Tuning a nanobody against a DUF3219 family protein

The target is a DUF3219 family protein from Bacillaceae, or possibly one domain of it: MKDTVLLNQTELKPYSFKKETADNGAVKITMDFKVHSSNYHEITTLLYNQTLEVNVLGEDLSFKGTIINYSASLTNLYVEGAAGDFHLELLEIQ

The starting binder is a nanobody: QVQLQESGGGVVGPGGSLRLACAFSGRTFEDYDIAWFRQTPGEERDFVAAIGAYLGFTSYGDFVEGRFTITRDNAKNTVNLQMNFLKPEDTADYYCAAKDGDSSSVEFDYWGQGTQVTVSS

Here is the predicted structure of the unmutated complex.
């Protein structure tokens, strides 16, 4: 079941989502989502924050996290209608 | 006012390398997406590469095929395009362009005057 994820107040609808618990009990989220030319600037500005408030709707999961890994599979988002794939890994701050 | 100045163009043989530079001035460099485009006479501009504001995501046109690398140096307000394994079809005028990283438009608002790259056959 794919859940809606809020980072701060920005809504993401990942097409791939995984929740894990690290050895120290911290929550880790891994997700893949589409970024479009129309919202690329919003997403890059959002991900520039050092910490993010994470809310996973439908799983009643909320935590403050930091980005531990990210990557993108892009060719060109400067063409209207273009989309890229973003990969994001977030770890709960203890 | 944002101003862009390209440099580093020239003539090389096939398989050669060139390093283009784009000097940025007039505003806060870190807030801008910077891209390279190229154009041959009578054709539309082709997207070559871009490096984003803030996180610095890079993207490349399909024809690049891993041969070019775009980098930015926020301390020097420059963007560089390292061009390797050059082919005759890479011959073009190369333009640096800038777009406000906070803008939702896909269009680049500021353009340099261009620098010529010629790969002799």
């Amino acid at each position: 079941m794919k859940d809606t994820v809020l980072l701060n107040q920005t809504e993401l609808k990942p097409y791939s989502f995984k929740k894990e618990t690290a050895d120290n009990g911290a929550v880790k989220i891994t997700m893949d989502f589409k970024v479009h030319s129309s919202n690329y600037h919003e997403i890059t500005t959002l991900l520039y924050n050092q910490t993010l408030e994470v809310n996973v709707l439908g799983e009643d999961l909320s935590f403050k996290g930091t980005i531990i890994n990210y990557s993108a599979s892009l060719t060109n988002l400067y063409v209207e209608g273009a989309a890229g794939d973003f990969h994001l890994e977030l770890l709960e701050i203890q | 006012q944002v101003q862009l100045q390209e440099s580093g163009g020239g003539v090389v043989g096939p398989g050669g390398s060139l390093r283009l530079a784009c000097a940025f001035s007039g505003r806060t460099f870190e807030d801008y997406d910077i891209a390279w485009f190229r154009q041959t006479p009578g054709e539309e501009r082709d997207f070559v590469a871009a490096i984003g504001a803030y996180l610095g995501f890079t993207s490349y046109g399909d024809f690049v095929e891993g041969r070019f690398t775009i980098t930015r140096d926020n301390a020097k307000n420059t963007v560089n395009l390292q061009m390797n394994f050059l082919k005759p079809e890479d011959t073009a005028d190369y333009y640096c362009a800038a777009k406000d990283g906070d803008s939702s438009s896909v269009e680049f608002d500021y353009w340099g005057q261009g620098t010529q790259v010629t790969v002799s056959s």

The site of interest on the target includes a helical stretch from Y40 to Y48, the strand residues Y70, A72 and F86, and loops at S37 to N39 and L74 to E80. Numbering runs sequentially along each chain and follows no antibody scheme. Every structure and binding effect here is computed, not measured.

Each candidate carries one or two swaps in the nanobody's binding loops, the CDRs, and is compared with the template, the best design so far. The first template is the starting nanobody, which has no reliably predicted position on the target.

True or false: swapping T58F into CDR2 weakens binding. Result: true, it is predicted to bind less tightly. Neither version docks convincingly, so there are no contacts to explain the drop.

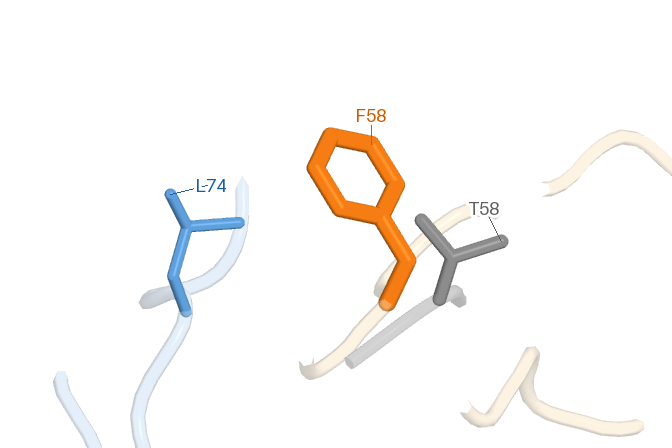
Binder swap T58F near target L74, with the old side chain gray, the new one orange and target residues blue. Only one of the repeated predictions is pictured each time, with dashes for its possible hydrogen bonds; only those that persist from model to model count as bonds in the text.

Does Y54N, also in CDR2, make a stronger binder? Result: no, a weaker one is predicted. A small amide replaces an aromatic ring, but with both placements uncertain, the cause is unclear.

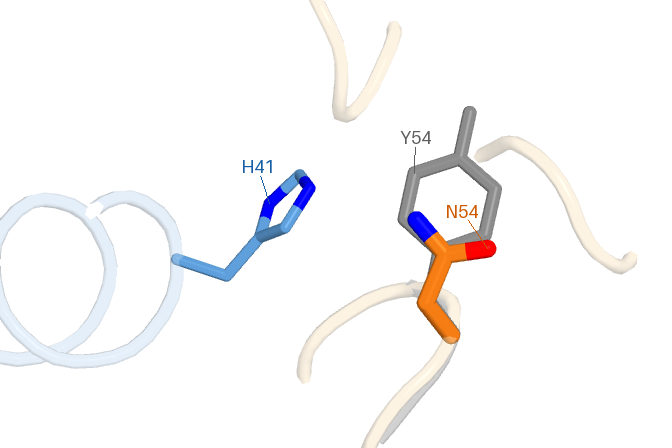
Y54N near target H41, with the old binder laid onto the new pose.

What does S59Q in CDR2 do to affinity? Result: it raises predicted affinity sharply. The nanobody now has a well-defined pose, with Q59 lying against target L74 and L77 and hydrogen bonding to the L77 backbone. Glutamine probably supplies reach that serine lacks, along with a polar tip. This candidate becomes the template.

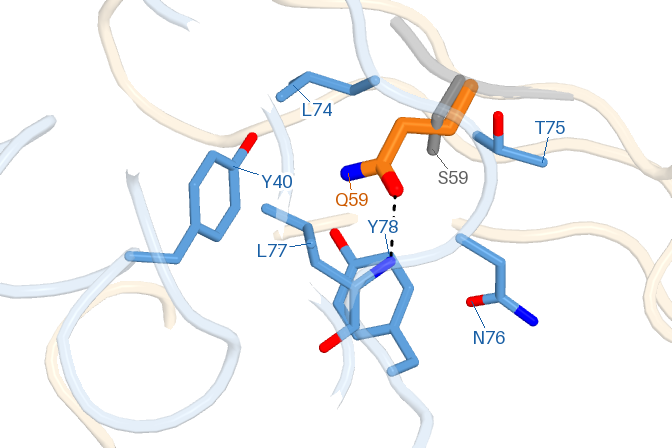
S59Q with target Y40 and the L74 to Y78 loop.

Which better describes the CDR3 candidate E107D, stronger or weaker than the template? Result: neither; predicted binding is about equal. Neither acid makes lasting contact with the target, and the template keeps E107.

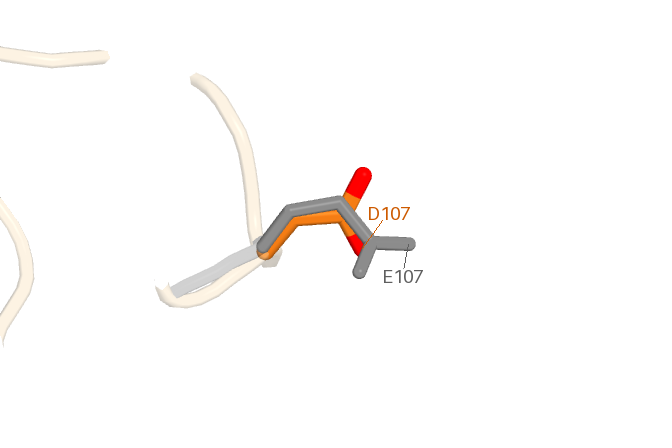
E107D, with no target residue close enough to draw.

True or false: D33I in CDR1 together with Y54F loosens binding. Result: true, predicted binding is far weaker, and the pose becomes uncertain. In the template, D33 touches and hydrogen bonds to target Y78, while Y54 rests on target Y48. Both swaps remove polar groups, and their effects cannot be separated.

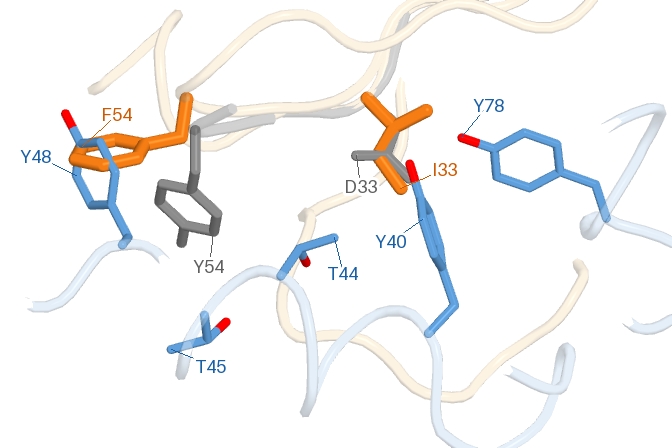
D33I and Y54F laid onto the earlier pose, with target Y40, T44, T45, Y48 and Y78.

Do S103D and S104P in CDR3 make a stronger binder? Result: no, it is expected to bind about as well. Position 103 grazes target H41 either way. P104 presses against H41, where serine only brushed target S37, S38 and H41, but the pair brings no net gain and is left behind.

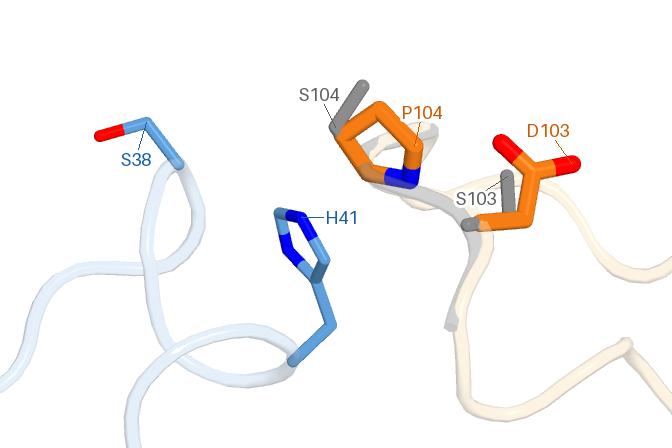
S103D and S104P beside target S38 and H41.

What does T58F do to affinity now that Q59 is present? Result: it greatly reduces predicted affinity. T58 only skims target L74, yet with phenylalanine there the pose is no longer dependable. So light a contact does not explain the loss.

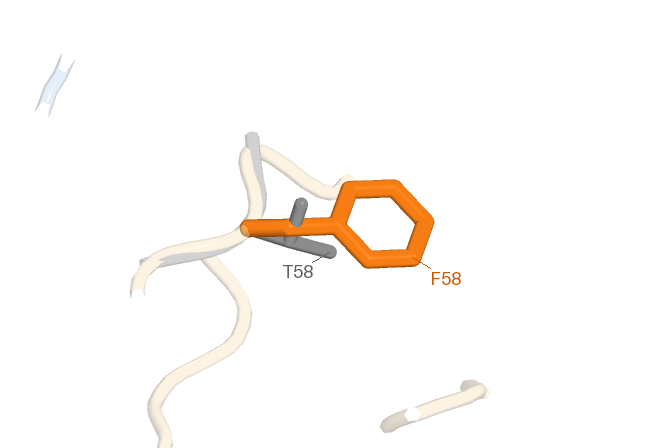
T58F laid onto the earlier pose, with no target residue close enough to draw.

Is the D33W candidate stronger or weaker than the template? Result: much weaker in the prediction, with no settled pose. Tryptophan is far bulkier than aspartate and lacks its carboxylate, so it probably cannot reproduce the hydrogen bond to target Y78.

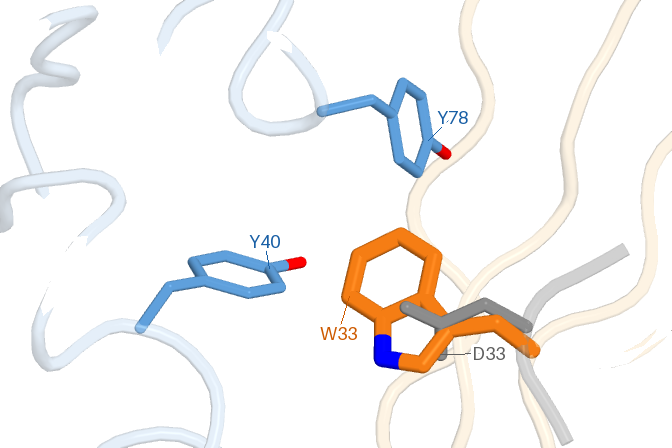
D33W beside target Y40 and Y78.

True or false: F57G in CDR2 plus S103F binds less tightly than the template. Result: true, and the predicted loss is large. F57 had covered target T44, Y70, A72 and F86, whereas S103 hardly reached H41. The candidate has no trustworthy pose. Stripping the side chain from 57 is a plausible cause, though the new ring at 103 may contribute.

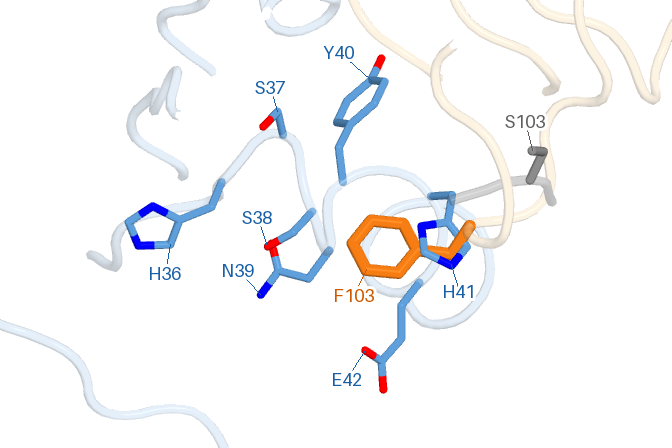
The S103F swap laid onto the earlier pose, with target H36 to E42.

Does G52V in CDR2 strengthen binding? Result: no, it is predicted to weaken it. Glycine just grazes target Y40, while valine packs against Y40 and T44. Binder D33 also gains contact and a hydrogen bond with Y40, and binder Y54 reaches T45. These additions do not explain the decline, though valine may strain a loop that suits glycine.

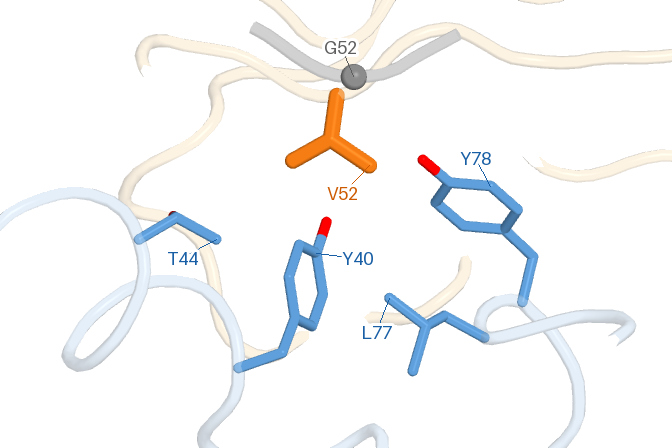
G52V with target Y40, T44, L77 and Y78.

What do F57L and the CDR3 swap D102I do to affinity? Result: together they raise predicted affinity. L57 keeps target Y70, A72 and F86, trading T44 for L74. I102 makes nonpolar contact with target T45 in place of aspartate's hydrogen bond. Binder Y54 also gains T45, and binder L55 gains T44 and F86. CDR2 may sit more snugly on this largely hydrophobic patch, but neither swap alone can take the credit. Both enter the template.

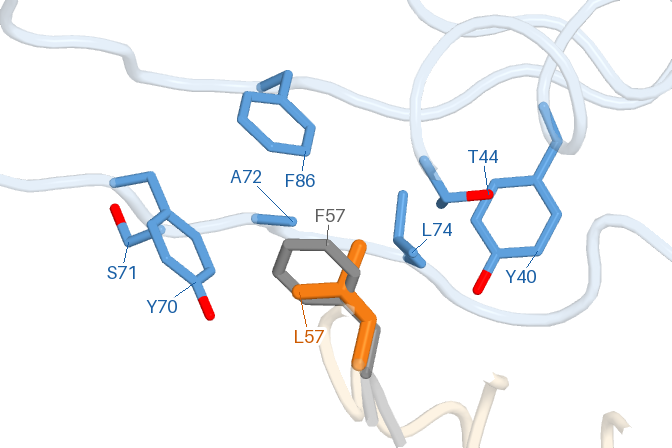
The F57L swap among target Y40, T44, Y70, S71, A72, L74 and F86.

On this template, does T58F give a stronger binder or a weaker one? Result: neither; computed binding is much the same. Both side chains only brush target L74, and T58 stays. The effect of this swap evidently depends on the rest of the binder.

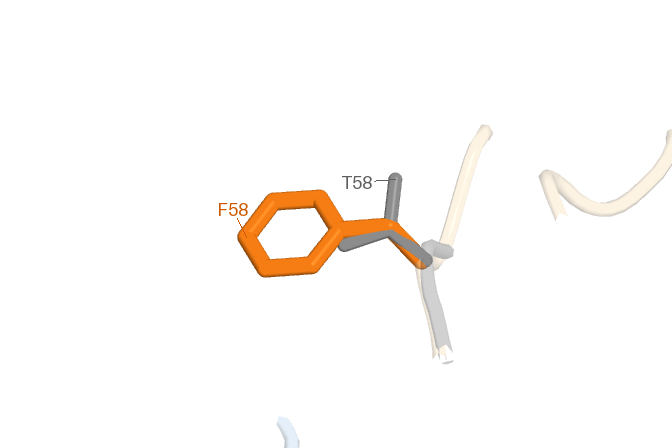
T58F, with no target residue within drawing range.

True or false: the D33Y candidate binds less tightly. Result: true, far less tightly by prediction, and its placement is uncertain. Despite its hydroxyl, tyrosine does not stand in for aspartate against target Y78. All three replacements tried here are larger and uncharged, suggesting a need for a compact hydrogen bond acceptor.

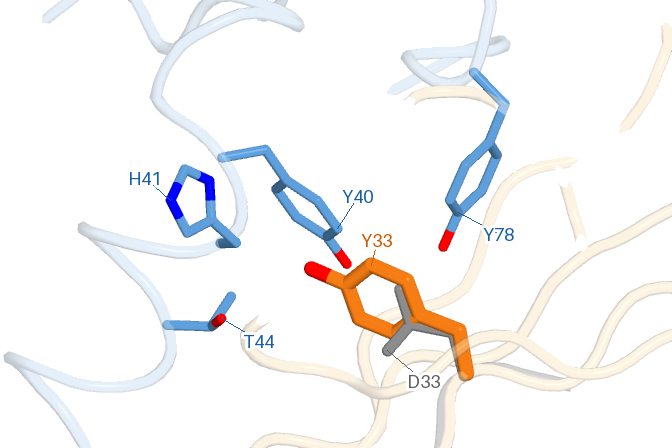
D33Y laid onto the earlier pose, with target Y40, H41, T44 and Y78.

Do L55F in CDR2 and G101Y in CDR3 make a stronger binder? Result: no, a much weaker one is predicted, without a clear pose. L55 had nestled among target T44, L47, Y48, Y70 and F86, its backbone hydrogen bonding to Y70. G101 had lightly touched target H41 and T44. Either new ring could crowd the interface.

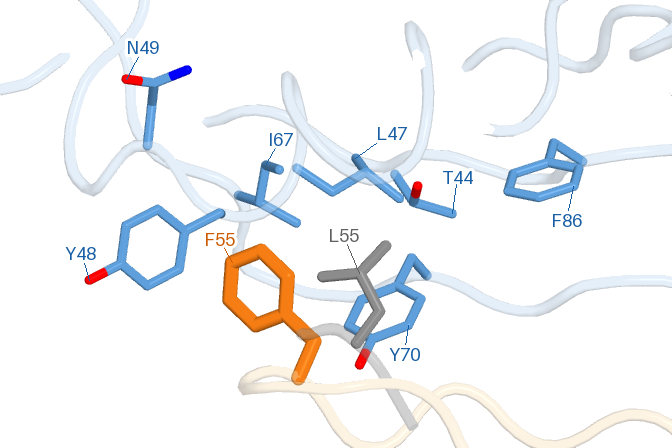
The L55F swap among target T44, L47, Y48, N49, I67, Y70 and F86.

What does Q59L do to affinity? Result: it cuts predicted affinity steeply, leaving no reliable pose. Leucine might seem a natural partner for target L74 and L77, but its side chain cannot hydrogen bond to the L77 backbone. Since serine also fares poorly, both length and polarity appear to matter.

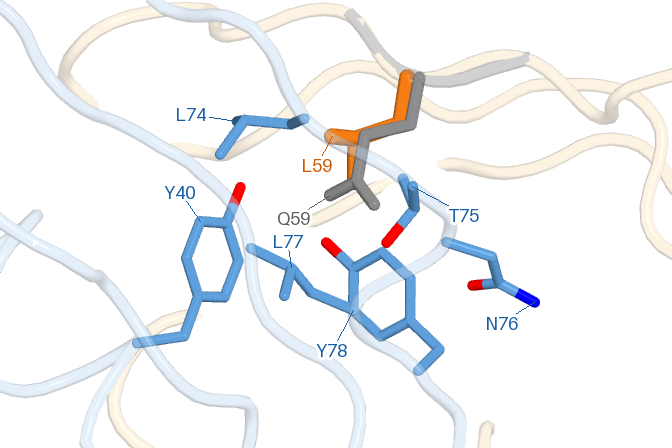
Q59L with target Y40 and the L74 to Y78 loop.

Which describes V106F in CDR3, a stronger binder or a weaker one? Result: neither; the two are predicted to bind similarly. Valine lies against target Y78 and E80, and phenylalanine adds S37 and V79. There seems to be room for a ring but no reward, so V106 remains.

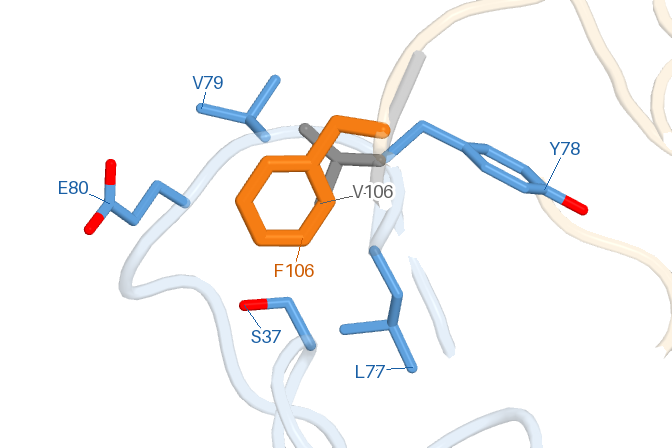
V106F with target S37 and L77 to E80.

True or false: S103H weakens binding. Result: false, it is predicted to bind more tightly. Histidine, like serine, only grazes target H41, but its neighbours change. Binder K99 now packs against and hydrogen bonds to H41, and binder S104 bonds to the target's S38 backbone. Meanwhile D33 loses its packing with Y78, and L55 with F86. The benefit is probably indirect, through a resettled CDR3, and H103 joins the template.

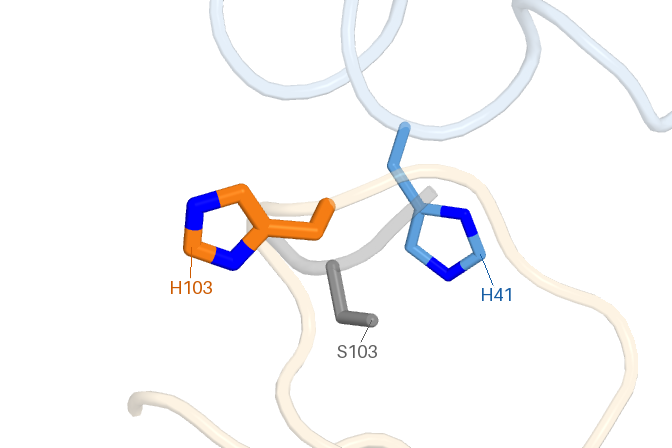
S103H beside target H41.

Is the I102S candidate a stronger binder? Result: no, it is predicted to be weaker. In this template I102 only skims target H41, E42 and T45, and serine skims H41 and T45. Binder K99 stops packing on H41, and S104 loses its hold on S38. A new bond from the H103 backbone to H41 and restored D33 and L55 packing apparently fail to compensate. Isoleucine may help shape the loop, and it stays.

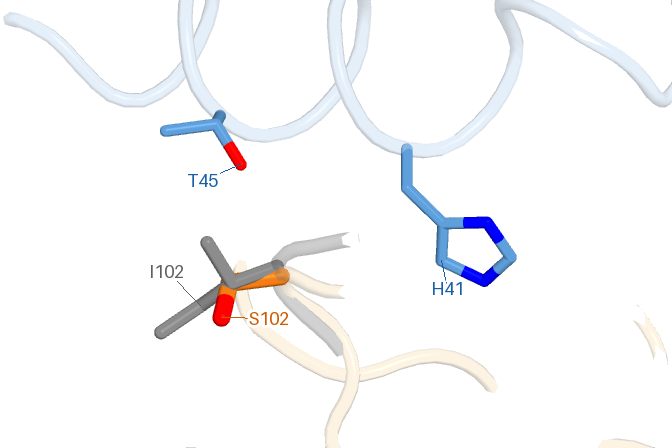
I102S beside target H41 and T45.

What does T58F do to affinity with H103 in place? Result: it leaves predicted affinity essentially unchanged. Either residue makes only glancing contact with target L74, so the template keeps threonine.

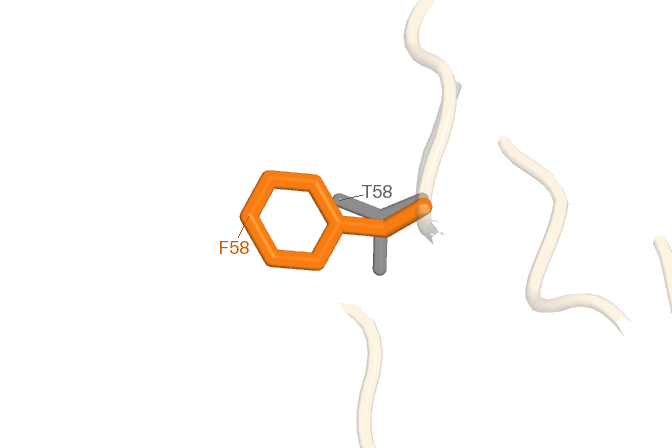
T58F, with no target residue near enough to show.

The best design carries F57L, S59Q, D102I and S103H. It has a confidently modelled interface and is predicted to bind far better than the start: QVQLQESGGGVVGPGGSLRLACAFSGRTFEDYDIAWFRQTPGEERDFVAAIGAYLGLTQYGDFVEGRFTITRDNAKNTVNLQMNFLKPEDTADYYCAAKDGIHSSVEFDYWGQGTQVTVSS

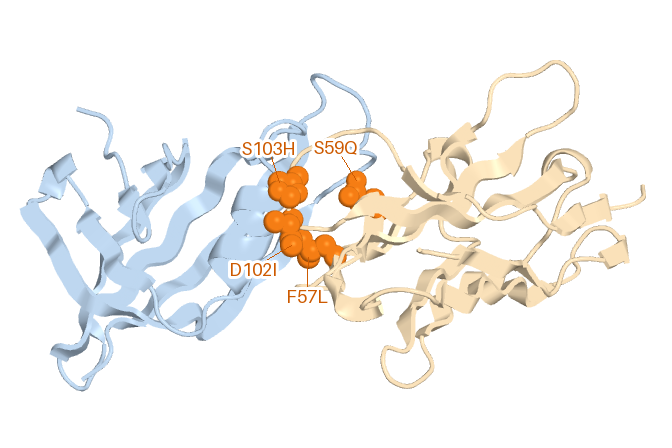
The whole final complex, with the target pale blue, the binder pale orange and side chains that differ from the start as orange spheres.

So what does this target want? The predictions favor a hydrophobic CDR2, with binder Y54 on target T45 and Y48, L55 among T44, L47, Y48 and Y70, and L57 on A72, L74 and F86. Beside these they favor a long polar side chain, Q59, that reaches the target's L77 backbone. The binder's framework helps hold the same loop, with Y60 bonding backbone to backbone with target T75 and F47 against N76 and Y78.

Target Y78 and H41 form the other centre. The small, acidic D33 hydrogen bonds to both, K99 touches both, and binder A50, V106 and F108 gather around Y78. S104 bonds to the target backbone at S38, Y40 and H41. Isoleucine at 102 and histidine at 103 are favored, probably for their effect on CDR3.

The predictions argue against bulky residues at binder position 33, valine at 52, serine or leucine at 59, and serine at 102. The pairs F57G with S103F and L55F with G101Y also fare badly. Phenylalanine at 58 or 106 and aspartate at 107 offer no gain, and extra contacts alone do not promise tighter predicted binding.